# Designing a minibinder against a PRORP domain-containing protein

The target is the pentacotripeptide-repeat region of a PRORP domain-containing protein from Selaginella moellendorffii.

Target sequence: MSKRTLVTWTALIAGYAHFGHGRDAIQIFHEMEVEGIDPDDLCFLKVISACTHIGLLEKALNYLLSMSSDHCLEPSQEHYVCVADGFGRIGNLKRAEEVIYGMPYKPNAEALGALLGACRIHPQNSPTIGKRAANQVLRDNNPKDVHRLLHIFT

Starting binder sequence: MSRRRLSRREQEEASEEFMEGADELLEFADETDDEEAVAREAERLIEEAREELPDGSEDELEMFEEVIEAILEDFER

Backbone model:
């Protein structure tokens, strides 16, 4: 009888995503929109995560871009990193780099670490991306962060 | 208290069963006005998950509890 709230829709999306049922999570997000419930930052993070977990990375990117274009929500670095991690896991390092350097923030250590981690996993895909990220770590960070991040690359 | 670690297949089967239970709770809540019956079913699902999940599954249990509690809170509104 009661209309479901955004909290319940978000919990269902997160539950399905967490338990490996990302397509169901995406379907629930769609049902929430049909019911007229507007997503917030957290809800988008959960559906983006669901997309990246099952490899639907163009859909994840489309959700990310729709946050500002359709919902007046500014994605956080966490949203961008989630999409970039997805591209990194499948070895599309060019797209991962485009997402990270395309965000309206200077990449933090976590964002650069995502690129370096992807390069470590896929060393043959784009060695120049790894060098560029490592050089930015050297330029931007204190010695503790530099040591940790560059160790991942090597 | 101590439970052996589930295999990959066993983990997938358990997680699917629990989310199916959450879906069934939603359907039951949509079909009834009996708040006590819905609350009893919610408690049953959480206890079943607690008993069936292996040691080290605290994150999975907490996530499932959050799902069930969200459903119950919306029903009670």
């Amino acid at each position: 009888m009661s209309k479901r709230t955004l909290v319940t829709w978000t919990a269902l999306i997160a539950g399905y995503a967490h338990f490996g049922h990302g397509r169901d999570a995406i379907q629930i997000f769609h049902e929430m929109e049909v019911e007229g419930i507007d997503p917030d930052d957290l809800c988008f993070l959960k559906v983006i995560s669901a997309c990246t977990h099952i490899g639907l990375l163009e859909k994840a990117l489309n959700y990310l871009l729709s946050m500002s274009s359709d919902h007046c929500l500014e994605p956080s670095q966490e949203h961008y990193v989630c999409v970039a991690d997805g591209f990194g896991r499948i070895g599309n390092l060019k797209r991962a780099e485009e997402v990270i350097y395309g965000m309206p923030y200077k990449p933090n250590a976590e964002a650069l670490g995502a690129l370096l981690g992807a390069c470590r996993i896929h060393p043959q895909n784009s060695p120049t991306i790894g060098k560029r990220a490592a050089n930015q770590v050297l330029r931007d960070n204190n010695p503790k962060d530099v040591h940790r991040l560059l160790h991942i690359f090597t | 208290m101590s439970r052996r670690r589930l295999s990959r297949r066993e983990q997938e089967e358990a997680s699917e069963e629990f989310m199916e239970g959450a879906d069934e709770l939603l359907e039951f809540a949509d079909e009834t006005d009996d708040e006590e019956a819905v609350a009893r079913e919610a408690e049953r699902l959480i206890e079943e998950a607690r008993e069936e999940l292996p040691d080290g599954s605290e994150d999975e249990l907490e996530m499932f509890e959050e799902v069930i509690e969200a459903i119950l809170e919306d029903f009670e509104r």

Every structure and outcome here is a model's prediction, not an experimental result.

## Candidate 1

Does E60R cost us anything in binding to the target? No, predicted binding holds, and the starting design remains the baseline. Glutamate and arginine both rest against target F19 from binder helix 3, suggesting that this contact does not require a negative charge.

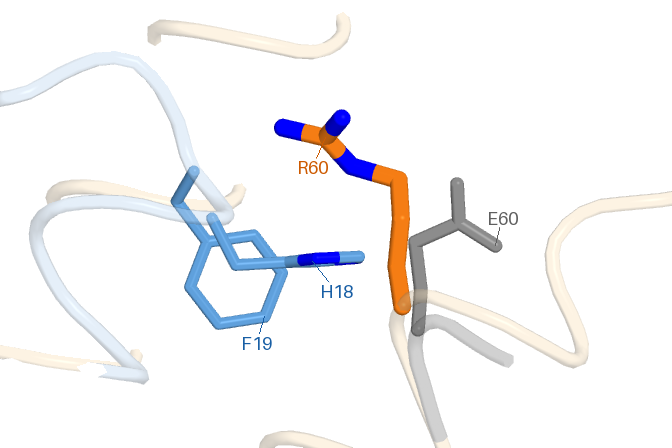
E60R beside target H18 and F19, with the old side chain gray, the new one orange and target residues blue. The close-ups each come from a single predicted structure, whose polar contacts are dashed; the text goes by what most predictions agree on, which may be fewer bonds.

## Candidate 2

Would D23A be a step backward for this binder? No, the prediction is more like standing still. Alanine gives up the hydrogen bond from helix 1 to target Y16, and binder L26 loses touch with target L12. A new hydrogen bond between binder S15 and target H21 may compensate. The baseline stays.

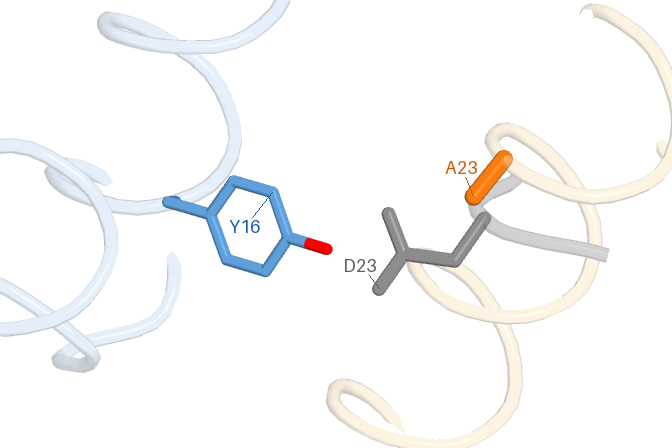
D23A with target Y16.

## Candidate 3

Which way does L26M shift affinity for the target? Neither way; affinity is predicted to hold, so the baseline stands. Methionine, similarly hydrophobic, takes over leucine's contacts from helix 1 to target R4 and L12.

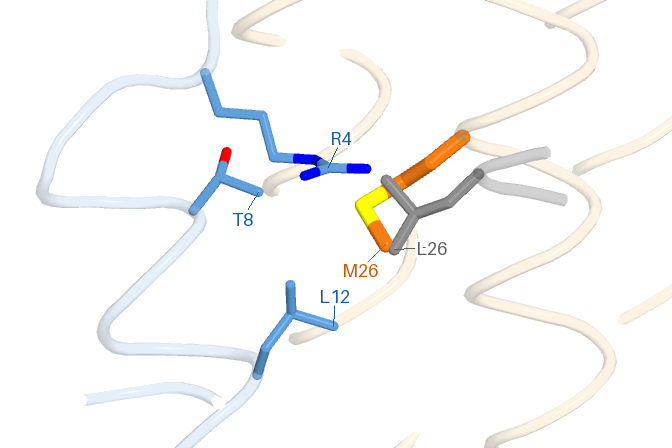
L26M with target R4, T8 and L12.

## Candidate 4

Up, down or flat: how does D33E affect binding? Flat, in the model. Neither acidic side chain makes lasting contact with the target from this binder loop, and the change is dropped.

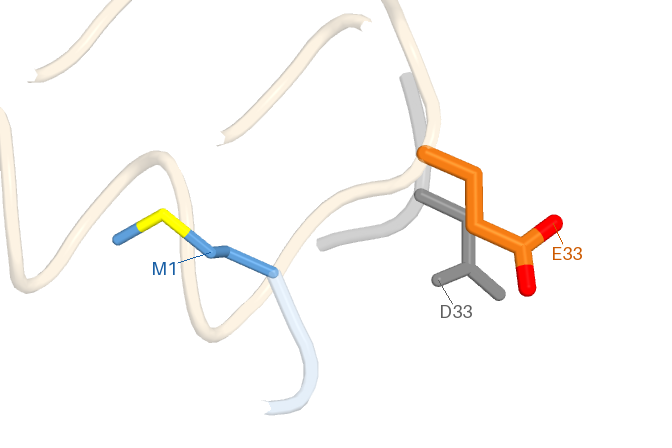
D33E with target M1.

## Candidate 5

If the baseline acquires Q11Y and E16R, which direction does binding move? Upward, the model predicts, and this becomes the new baseline. On helix 1, tyrosine reaches target F19, where glutamine had no stable contact. Glutamate merely lay against target H21, whereas arginine also hydrogen-bonds to it and forms a salt bridge with target D24.

Binder E12 and S15 gain hydrogen bonds to target H21 too, and binder M19 adds contact with target L12. Aromatic packing and charge pairing could both help, but neither change is tested alone.

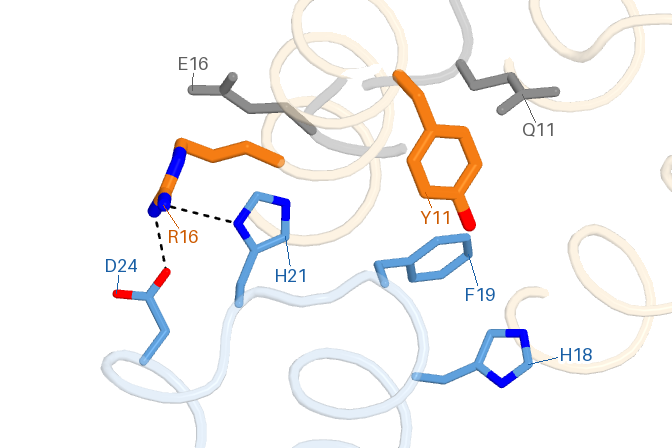
Q11Y and E16R with target H18, F19, H21 and D24.

## Candidate 6

How is binding affected by L26E? Very negatively, by prediction, so the change is rejected. Leucine lay against target R4 and L12, but with glutamate the model finds no reliable bound arrangement. A charge beside the hydrophobic leucine is plausibly costly, even with an arginine nearby.

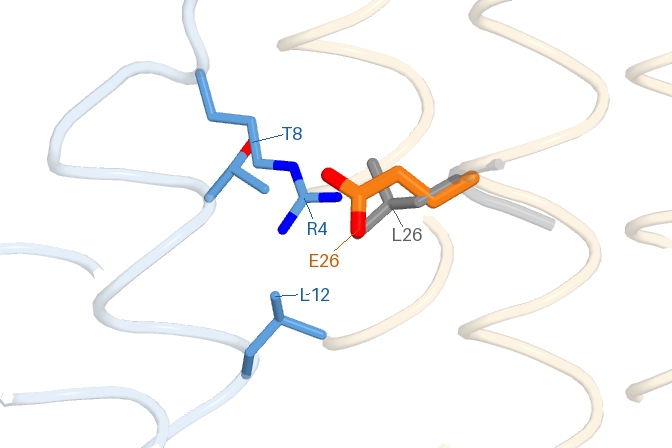
L26E, laid onto the earlier design's pose, with target R4, T8 and L12.

## Candidate 7

Does S15A cost us anything in binding? Yes, a great deal of predicted binding is lost, and the baseline stays. This helix 1 serine touches target F19 and hydrogen-bonds to target H21. Alanine lacks the hydroxyl and leaves the binder's placement uncertain, suggesting that this small polar contact helps position the helix.

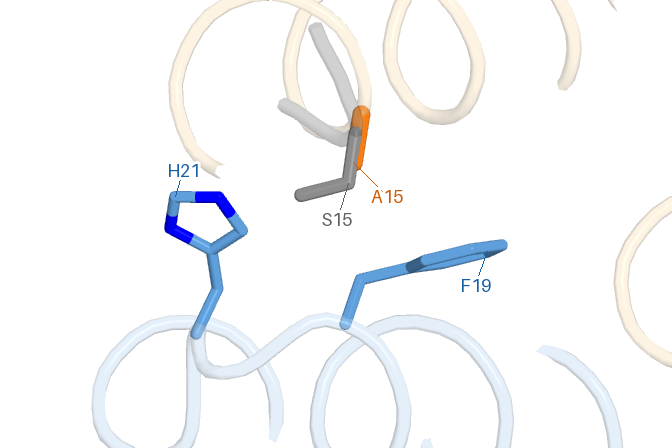
S15A with target F19 and H21.

## Candidate 8

Would M19V with D23M be a step backward? Yes, predicted binding worsens sharply, and neither is kept. On helix 1, M19 spans target L12, G15, Y16 and F19, while D23 hydrogen-bonds to target Y16. The variant has no convincing docked position. Short, branched valine may fail to cover that surface, and methionine cannot replace aspartate's bond, but the blame cannot be divided.

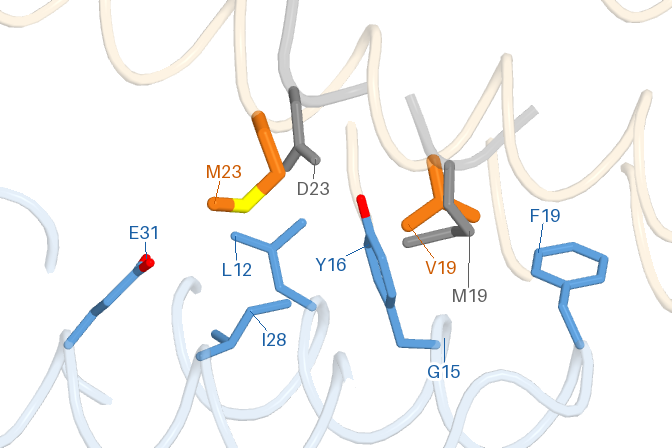
M19V and D23M with target L12, G15, Y16, F19, I28 and E31.

## Candidate 9

In which direction does E60K shift affinity? Downward, according to the model, so E60 stays. Lysine keeps the contact with target F19 and adds target H18, which also gains a hydrogen bond from binder D59. These contacts do not explain the drop, nor does charge alone, since arginine was tolerated here in the starting design.

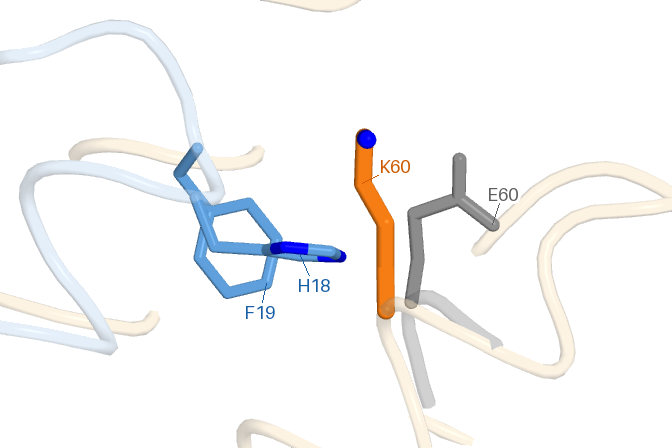
E60K with target H18 and F19.

## Candidate 10

Does D23E send binding up, down or leave it flat? Up, by prediction, making this the new baseline. Like aspartate, glutamate lies against target Y16 and hydrogen-bonds to it. Its extra methylene may allow a more comfortable geometry, although it also brings its negative charge close to target E31.

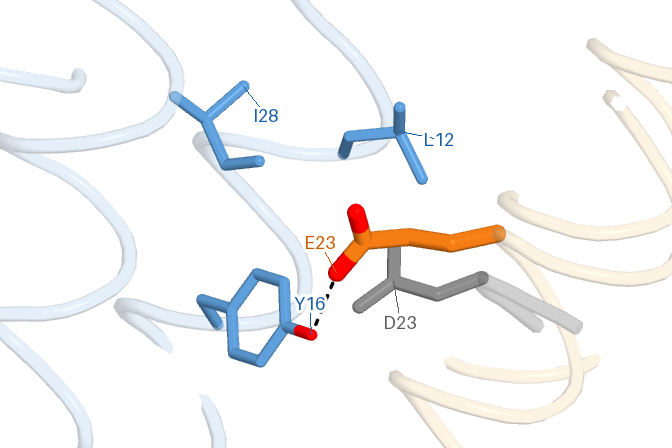
D23E with target L12, Y16 and I28.

## Candidate 11

Suppose the baseline acquires D30A: where does binding move? Nowhere much, in the prediction, and the baseline is retained. Alanine removes helix 1's hydrogen bond to target S2 and salt bridge to target R4. These links to a target loop may be worth little, perhaps because water competes for them.

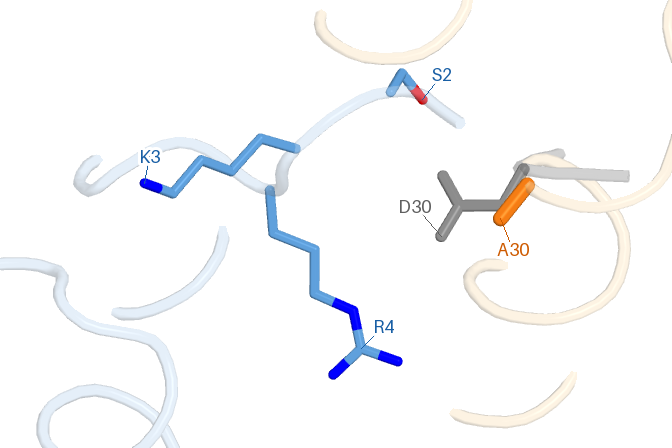
D30A with target S2, K3 and R4.

## Candidate 12

How is binding affected by E12Y with D30N? Negatively, the model says, and both are discarded. On helix 1, tyrosine preserves glutamate's packing and backbone hydrogen bond with target H21 and adds another hydrogen bond. Neutral asparagine loses the salt bridge to target R4 and only grazes target S2. Since D30A was tolerated, suspicion leans toward tyrosine, but its contacts reveal no fault and neither change is isolated.

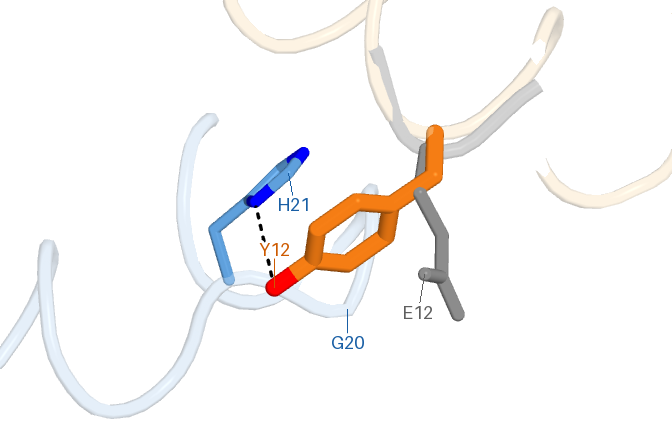
E12Y with target G20 and H21.

## Candidate 13

Do A22L and D74A together cost us binding? Yes, predicted binding falls, so the baseline stands. On helix 1, alanine brushed target L12, yet the larger leucine finds no lasting contact. On helix 3, D74 hydrogen-bonded to target T5 and T8, while alanine touches target V7 and has only a backbone bond to T8.

Elsewhere, binder L26, V67 and I71 gain contacts, while M19, D30 and E60 lose some. Removing the carboxylate that grips the threonines could unsettle the interface, though A22L may contribute.

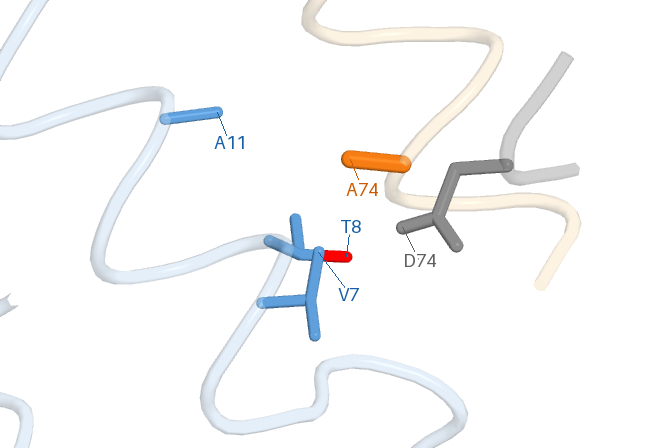
D74A with target V7, T8 and A11, the old binder laid onto the new pose.

## Candidate 14

Would E23D with M63E be a step backward? Yes, a large one in the prediction, and both are rejected. Aspartate keeps the hydrogen bond to target Y16 but no longer packs against it. On helix 3, methionine covered target A14, G15 and H18, and glutamate loses A14. Binder D30 also loses its salt bridge to target R4. Undoing the favorable D23E probably explains part of the decline, and the new charge may compound it.

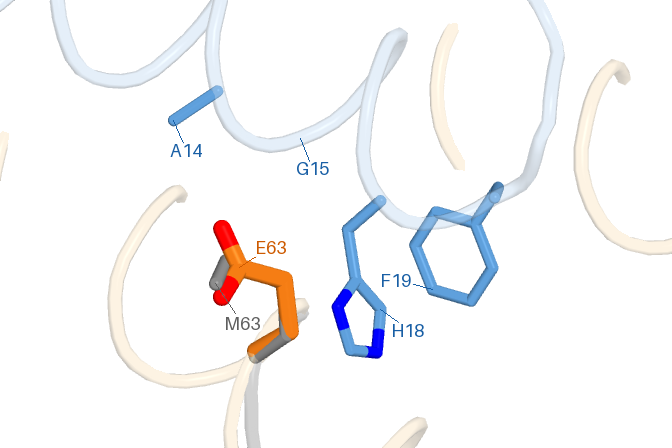
M63E with target A14, G15, H18 and F19.

## Candidate 15

Which way do Y11R and I71M shift affinity? Downward, as modelled, leaving the baseline in place. Tyrosine's light touch on target F19 disappears with arginine. On helix 3, isoleucine skimmed target T8, and methionine skims both T8 and L12. Such marginal contacts do not settle which change is responsible.

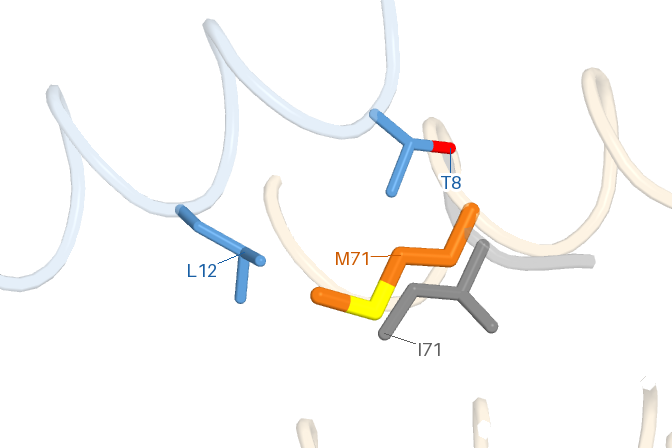
I71M with target T8 and L12.

## Candidate 16

Is binding up, down or flat with F64M? Flat, by prediction, so F64 stays. Both side chains meet target F19 from helix 3, and binder M63 now touches it too. A flexible hydrophobic chain apparently serves as well as an aromatic ring here.

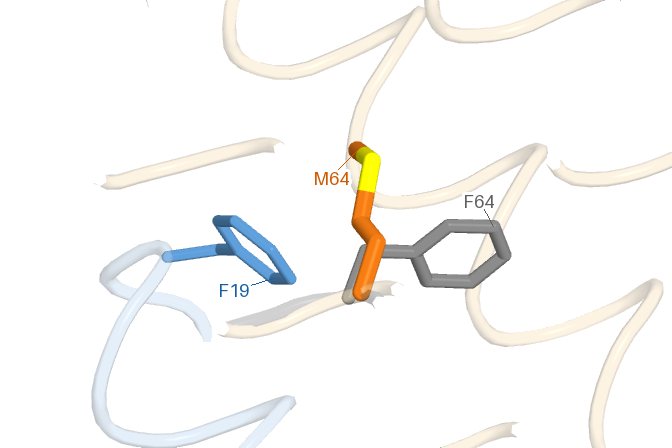
F64M with target F19.

## Candidate 17

If the baseline takes on L26A, which direction does binding move? Upward, the model predicts, and this is the new baseline. Leucine touched target R4 and T8 in the preceding baseline, while alanine touches only R4. Binder E23 now reaches target I28, and binder D30 and T32 gain hydrogen bonds to target K3, though binder M63 loses target G15.

A small side chain may let this end of helix 1 settle closer. That reading fits bulky methionine bringing no gain and charged glutamate faring badly.

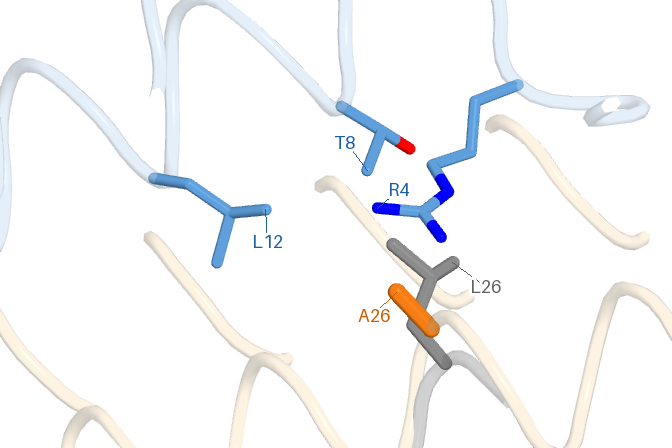
L26A with target R4, T8 and L12.

## Candidate 18

How is binding affected by M63E alone? Hardly at all, in the model, and the baseline is unchanged. Methionine touches target A14 and H18, and glutamate keeps only H18. This suggests that candidate 14's large decline involved E23D or the combination, although the baseline now also carries A26.

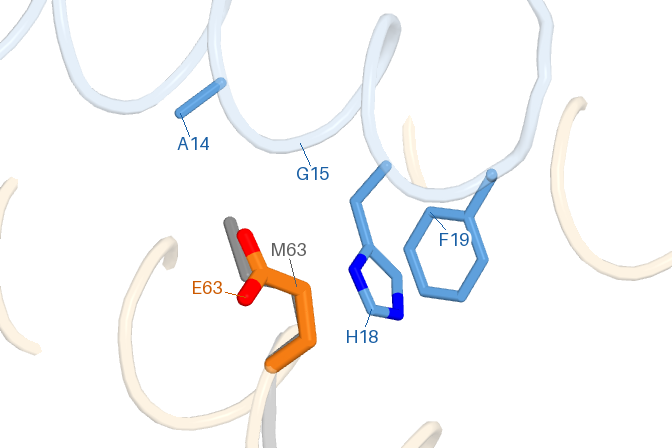
M63E with target A14, G15, H18 and F19.

## The overall best design

Candidate 17 is the best design, carrying Q11Y, E16R, D23E and L26A. It is predicted to bind far better than the start, with a confidently modelled interface.

Final binder sequence: MSRRRLSRREYEEASREFMEGAEELAEFADETDDEEAVAREAERLIEEAREELPDGSEDELEMFEEVIEAILEDFER

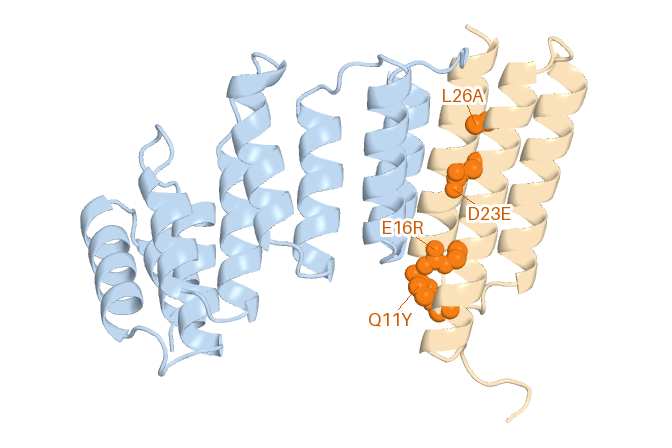
The final complex, with the target pale blue, the binder pale orange and side chains that differ from the start as orange spheres.

## What this target wants

The predictions favor a binder whose helix 1 combines hydrophobic coverage with well-placed polar groups. Binder M19 covers target L12, G15, Y16 and F19. The small hydroxyl side chain of binder S15 bonds to target H21, and the long, positive binder R16 reaches target H21 and D24, although its benefit is seen only alongside Y11. Position 23 favors glutamate against target Y16 and I28, and position 26 favors small, uncharged alanine beside target R4.

On helix 3, binder D74 offers a carboxylate to target T5 and T8, and binder V67 a hydrophobic contact to target A11, though neither is tested alone. Binder positions 30, 33, 63 and 64 each tolerate the single change tried there.

The predictions argue most strongly against removing the hydroxyl at binder position 15, placing glutamate at 26, or pairing M19V with D23M or E23D with M63E. They also disfavor lysine at 60 and the pairs E12Y with D30N, A22L with D74A, and Y11R with I71M. Against this target, the model appears to reward a side chain's fit more than its bulk or its number of contacts.